How does an antibody grip helices crowded with both acidic and basic side chains? This site on a DUF1090 domain-containing protein from Betaproteobacteria mixes such charges with glutamines, tyrosines and leucines, and any polar group that a binder buries needs a partner to replace the water it loses.

Target sequence: MKRSVWCLSAVLSVMALPAWADNPACQYRAAEIQNQINYARQHGNVHRERGLERALANVQMHCRDADLLRDVQEDIREQEEDIQERLDEIAEKRAEGRQDKVEKLEKKLERDRAKLEQLQDELKELQALGAQ

Starting antibody Fv: VH: EVQLVESGGGLVQPGGSLRLSCAASGFTFSYAYMHWVRQSPGKGLEWVARISTISGTTRYADSVKGRFTISADTSKNTAYLQMNSLRAEDTAIYYCSRDDLFSPNYLDYWGQGTLVTVSS VL: DIQMTQSPILLSASVGDRVTITCRASQDILKYLAWYQQRTNGSPRLLIYSATNLESGVPSRFSGSRSGTDFTLTISSLQPEDIADYYCQQSFSFPYTFGAGTKVEIK

The predicted pose of the binder on its target:
């Protein structure tokens, strides 16, 4: 494989959906719920099985890949706004000479940026599954 | 049927190494986040590491960075935790767990756990 | 790290009682909180995800709520099978962190 294993679905061809499938990420989710139903049925957990059957029906009727993407993208925008607010606060405290406050805020900023990386990873995973 | 079965735990001396395995079945392994979480009387539940079986991205707790490596082999439906430079405080039951990619990360399936004891 | 402060540590109640366990995050974590149940000699079991959503197969007597950084797990009518340890967990940022747990027992 040339430069990236990610670009060749043939590398992981087992269970892969075609790129043109409707809502491919939602279809993977529905398949996972079906697996959980099969497990609950095999073990006689009737209560869990019925709950999972309702969840499957809801995903089949309502799940849209575009909605999954929008939700993550909205979380990313909110986190970017929070990061900008933190940066502004750091600048204010630095101008006031409050180095003790600046150091505390910079540690919080590191955590805020780590959350943004997590959200960006989630977006990449959805896109890798074929979400549009 | 979702099953996660950990193995590879045991007694090891400080400074030693151990490799845990998590054999997975009943879901699409190449489409998951896999985690290791440990539990000890002194520290309770402690998240250790995560891997995406899609992108290969990894994340680690600070207490294990540089010593532990999480990996996955999708051809064997197995996740691994390579533990090097073990310390007494690494003594715990180690669980592998699965995470649903479509919701904020939460651990919807857990294995039975495998005990790791680090002692002289 | 984000600290998750869980209370009470020990809760004794009678069958049929309404039970409330709380968890406070040391910073805003939005909806990124889960609740787990662990029975004696068992593995953790997911009860609630995204602060308020009931996991499939979990009895409807369990519910979760959020007010700012305060999170609550409620058991509307305690049953004998609910004897367990309960943990909250944040997944807002790495490292993910758990509360210290609440032991629930029957009087």

All structures and outcomes here come from computation rather than measurement. Residues are numbered sequentially along each chain. Each design is built on and compared with the baseline, the best design so far.

## Design 1: Light-chain aromatics

What does light-chain Y32K + F92P do?

Prediction: The pair is computed to be unfavorable. Originally, light-chain Y32 hydrogen-bonds to target D75, and both rings rest against target K115. The variant cannot be placed reliably, so loss of these contacts is only a plausible explanation.

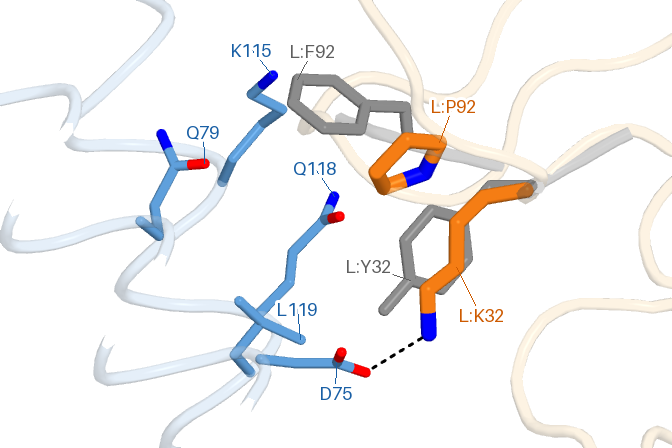
Light-chain Y32K + F92P near target D75 and K115, with old side chains gray, new ones orange and target residues blue. The close-ups each come from a single predicted structure, whose polar contacts are dashed; the description keeps to bonds found in a majority of the models.

## Design 2: Neighbors in CDR-H1

How does heavy-chain T28I + F29Y fare?

Prediction: Predicted affinity increases, and this becomes the baseline. Heavy-chain position 28 trades hydrogen bonds to target E32 for packing against target N35, while neither ring at position 29 touches the target steadily. Elsewhere, contacts form with target K124, R111 and A114, and one with target L52 disappears. The benefit may be spread across the interface, and neither substitution can be credited alone.

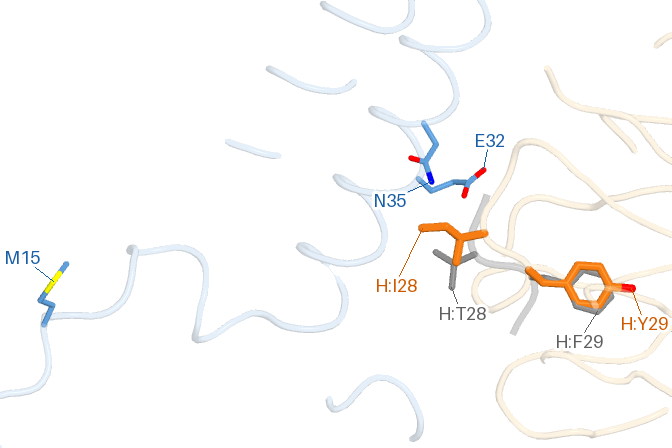
Heavy-chain T28I + F29Y with target M15, E32 and N35.

## Design 3: Leucine in CDR-L3

What follows from light-chain F92L?

Prediction: The substitution is predicted to boost binding and is carried forward. Phenylalanine contacts target K115, whereas leucine, in a shifted pose, lies against target R111 and A114 and makes a backbone hydrogen bond to target Q118. Other binder residues gain hydrogen bonds to target E110 and E125, though some contacts are lost. The smaller hydrophobic side chain may seat better along this helix.

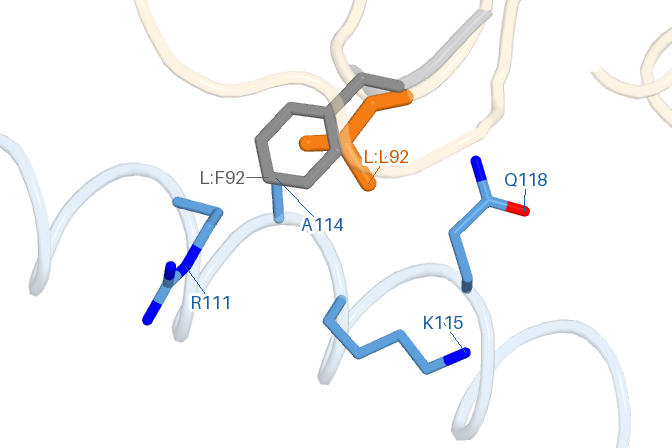
Light-chain F92L beside target R111, A114, K115 and Q118, with the old binder overlaid on the new pose.

## Design 4: An added methyl group

What happens with heavy-chain S55T?

Prediction: The predicted effect is negative. Serine touches target K124 and hydrogen-bonds to target E125 through both backbone and side chain. Threonine only grazes them, and the binder moves. It still has a hydroxyl, so its branched shape may be what spoils the geometry.

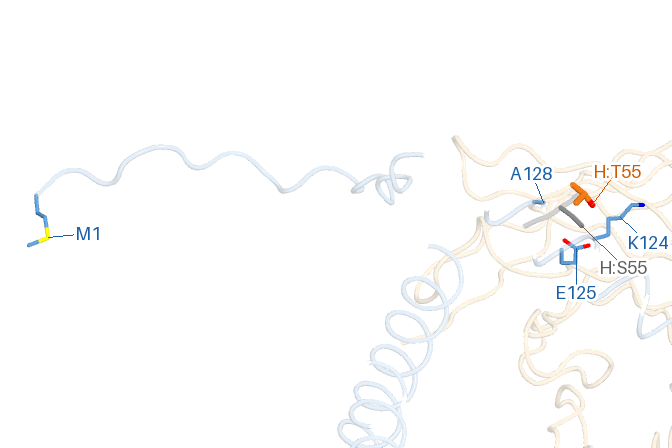
Heavy-chain S55T with target K124, E125 and A128.

## Design 5: Both CDR3 loops

How does heavy-chain D100V + light-chain S91G compare?

Prediction: Predicted affinity decreases. Valine replaces an aspartate close to the like-charged target E32, and glycine keeps the backbone hydrogen bond to target Q118. However, the pose changes, separating heavy-chain Y109 from target Y39 and light-chain Y32 from target Q118. These losses may outweigh any relief of repulsion.

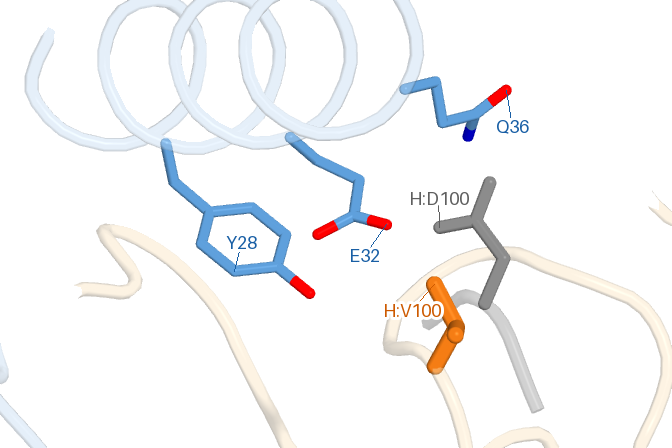
Heavy-chain D100V with target Y28, E32 and Q36.

## Design 6: Leucine and proline

What comes of light-chain S56L + L92P?

Prediction: This pair is computed to be strongly unfavorable. In the baseline, light-chain S56 touches target R48, and light-chain L92 engages target R111, A114 and Q118. No trustworthy arrangement emerges for the variant, as in design 1. The shared proline may distort CDR-L3, but neither design isolates it.

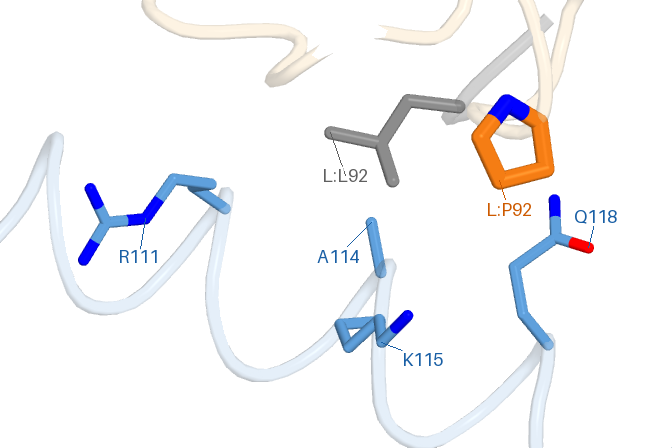
Light-chain L92P, overlaid on the earlier pose, near target R111, A114, K115 and Q118.

## Design 7: Within CDR-H3

What is the effect of heavy-chain L101V + D108F?

Prediction: The predicted effect is positive, and both substitutions join the baseline. As the pose adjusts, valine keeps leucine's contact with target E125 and adds target Y28. Phenylalanine reaches target Y39, where aspartate had no stable partner. Heavy-chain Y33 loses its hydrogen bond to target E125, but the charge conflict between heavy-chain D100 and target E32 also disappears. Covering the target's tyrosines plausibly helps.

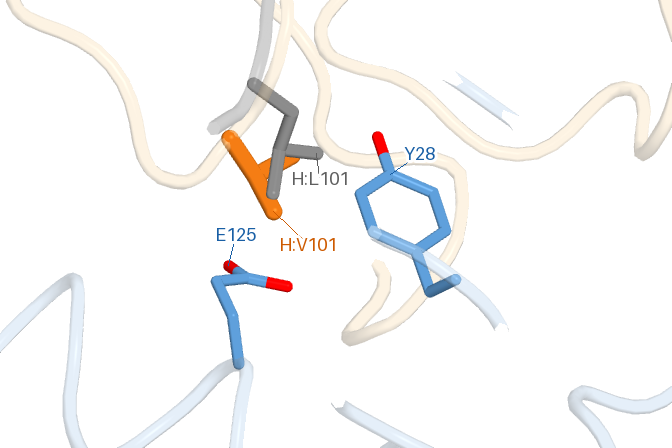
Heavy-chain L101V with target Y28 and E125.

## Design 8: Valine and proline

Where does heavy-chain S55V + D100P lead?

Prediction: Predicted affinity decreases sharply. Valine touches target E125 without serine's hydrogen bonds, while proline sits against target E32 as aspartate does. The binder shifts, and heavy-chain I54 and T57 lose target Y28 and K124, respectively. The lost contacts center on CDR-H2, which casts suspicion on the valine.

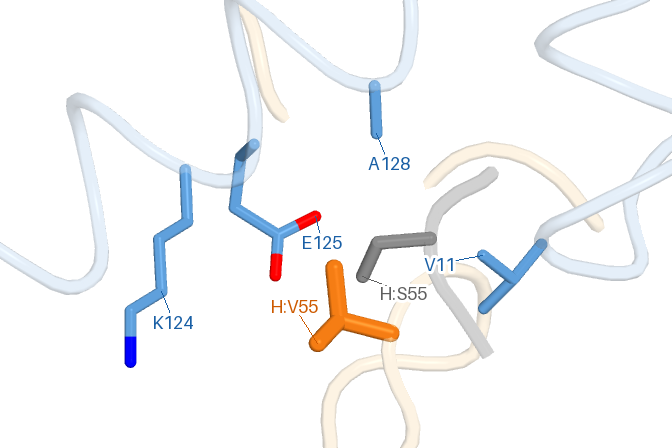
Heavy-chain S55V near target K124, E125 and A128.

## Design 9: A serine in each chain

What does heavy-chain I54S + light-chain L30S change?

Prediction: Together they are predicted to diminish binding greatly. Heavy-chain I54 covers target Y28, A128 and L129; serine keeps only the last, while adding a hydrogen bond to target E125. Light-chain L30 lies along target R111 and K115, but its replacement merely brushes the arginine. Reduced packing at either site could be responsible.

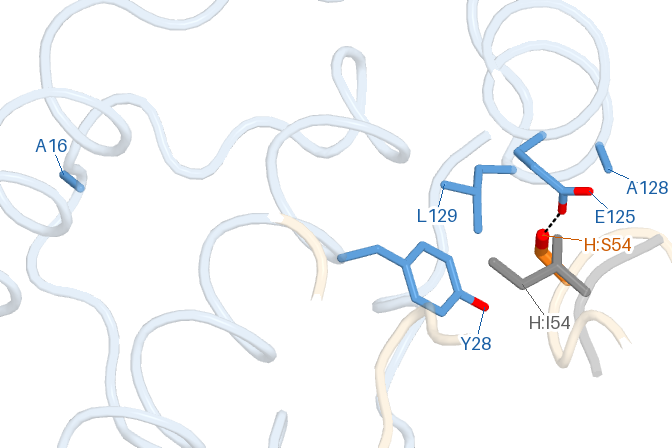
Heavy-chain I54S with target Y28, E125, A128 and L129.

## Design 10: Valine in CDR-H2

What does heavy-chain S55V do alone?

Prediction: The predicted effect is strongly negative. As in design 8, the hydrogen bonds from this position to target E125 vanish, along with neighboring contacts to target Y28 and K124. Valine thus suffices for a large penalty. Taken with threonine's milder setback, this suggests that both the hydroxyl and an unbranched shape matter.

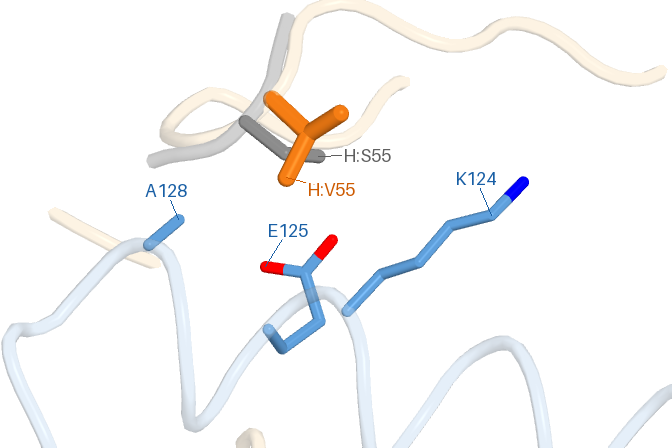
Heavy-chain S55V beside target K124, E125 and A128.

## Design 11: Charged positions

How does heavy-chain R98I + light-chain D28E perform?

Prediction: The combination is computed to be highly unfavorable. Isoleucine cannot reproduce arginine's salt bridge to target E32. Glutamate still touches target R111 but loses aspartate's salt bridge, despite having the same charge. The pose also moves, bringing the negative charges of heavy-chain D100 and target E32 together again. Broken charge pairing is a likely cause, though each substitution's share is unknown.

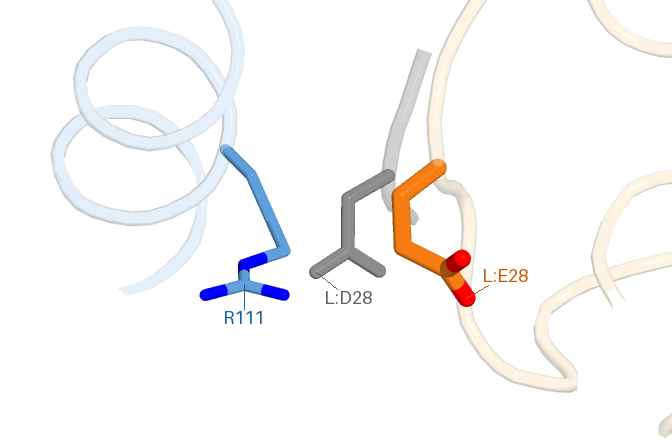
Light-chain D28E with target R111.

## Design 12: Amide to hydroxyl

What about heavy-chain N105S?

Prediction: Predicted affinity is essentially unchanged, and the baseline keeps asparagine. Its hydrogen bond to target Q118 is absent with serine, which finds no lasting contact. That bond apparently adds little, perhaps because water can replace it.

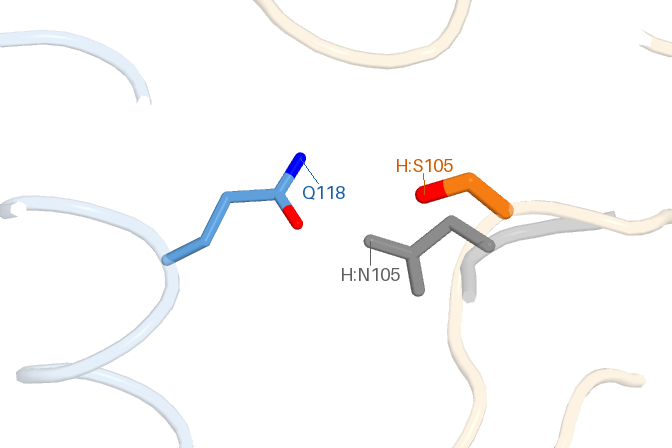
Heavy-chain N105S with target Q118.

## Design 13: Larger light-chain residues

How does light-chain S56Q + L92F turn out?

Prediction: The pair is predicted to diminish binding markedly. Glutamine retains target R48 and adds target G51. Phenylalanine makes backbone hydrogen bonds to target K115 and Q118 but gives up leucine's packing with target R111 and A114. The binder repositions, losing heavy-chain contacts with target N35, Y39 and Q42. This fits the preference for leucine in design 3, although glutamine may contribute.

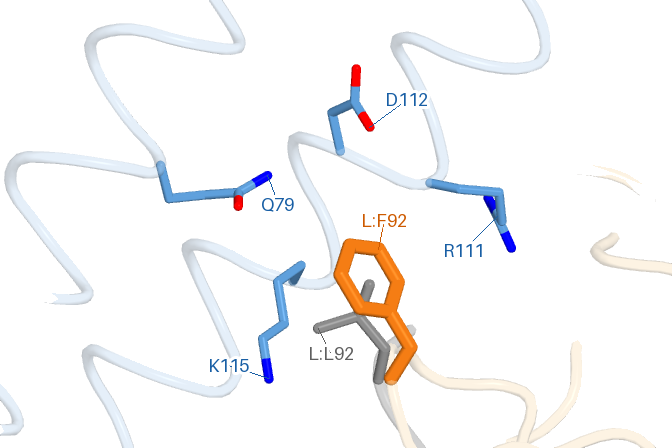
Light-chain L92F near target R111, D112 and K115, with the old binder overlaid on the new pose.

## Design 14: Serine and proline

What results from heavy-chain I54S + D100P?

Prediction: The predicted effect is about neutral, so the baseline stands. Serine exchanges isoleucine's packing for a hydrogen bond to target E125, while proline keeps target E32 and adds target Y28. Heavy-chain Y31 picks up target L129, and heavy-chain S55 loses its backbone bond to target E125. The new packing may compensate for the old. Alternatively, heavy-chain I54S costs little, which would implicate light-chain L30S in design 9.

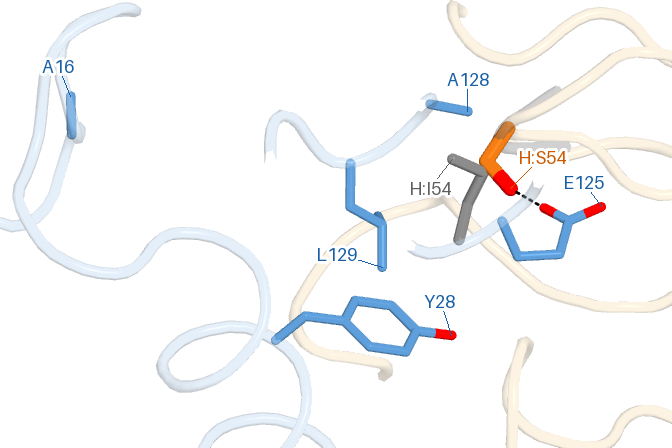
Heavy-chain I54S near target Y28, E125, A128 and L129.

## Design 15: Methionine to phenylalanine

What does heavy-chain M34F do?

Prediction: Predicted affinity decreases steeply. Neither residue steadily touches the target, so direct contacts do not explain it. Position 34 usually faces the antibody core, where a rigid ring could displace nearby loops. Consistent with this, the pose shifts, and heavy-chain V2 and I28 lose contacts with target Y39, Q42 and Q34.

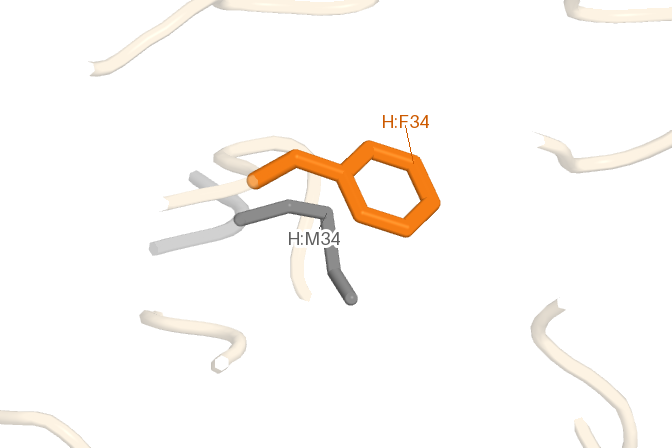
Heavy-chain M34F, with no target residue near enough to show.

## What does this target want from a binder?

Design 7 is the best overall, with predicted binding far above the start. It carries heavy-chain T28I + F29Y + L101V + D108F and light-chain F92L.

Its sequence: VH: EVQLVESGGGLVQPGGSLRLSCAASGFIYSYAYMHWVRQSPGKGLEWVARISTISGTTRYADSVKGRFTISADTSKNTAYLQMNSLRAEDTAIYYCSRDDVFSPNYLFYWGQGTLVTVSS VL: DIQMTQSPILLSASVGDRVTITCRASQDILKYLAWYQQRTNGSPRLLIYSATNLESGVPSRFSGSRSGTDFTLTISSLQPEDIADYYCQQSLSFPYTFGAGTKVEIK

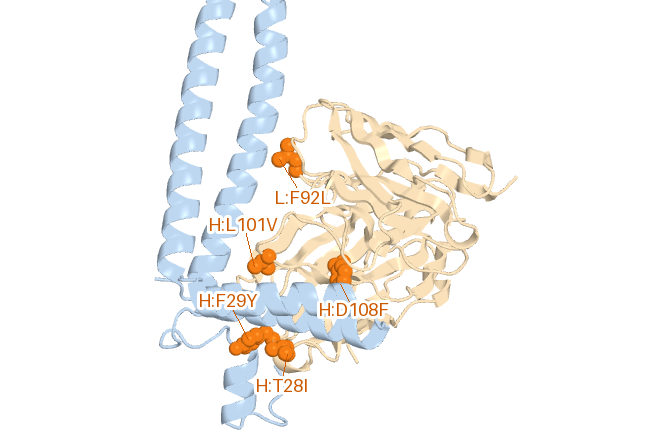
The final complex, with the target pale blue, the binder pale orange and side chains that differ from the start as orange spheres.

The predictions favor precise polar partners: serine at heavy-chain 55 for target E125 and, on evidence from a paired substitution, arginine at heavy-chain 98 for target E32 and aspartate at light-chain 28 for target R111. Heavy-chain R50 and R59, never varied, meet the acidic patch at target E117 and D121.

Around these, they favor hydrophobic packing. Heavy-chain V101, F102 and F108 cover target Y28, L129 and Y39, heavy-chain I28 and Y29 meet target A31, and light-chain L30 and L92 lie along target R111 and K115.

They argue against branching at heavy-chain 55 and phenylalanine at heavy-chain 34, and, less directly, against proline at light-chain 92, a small polar residue at light-chain 30, and breaking the salt bridges.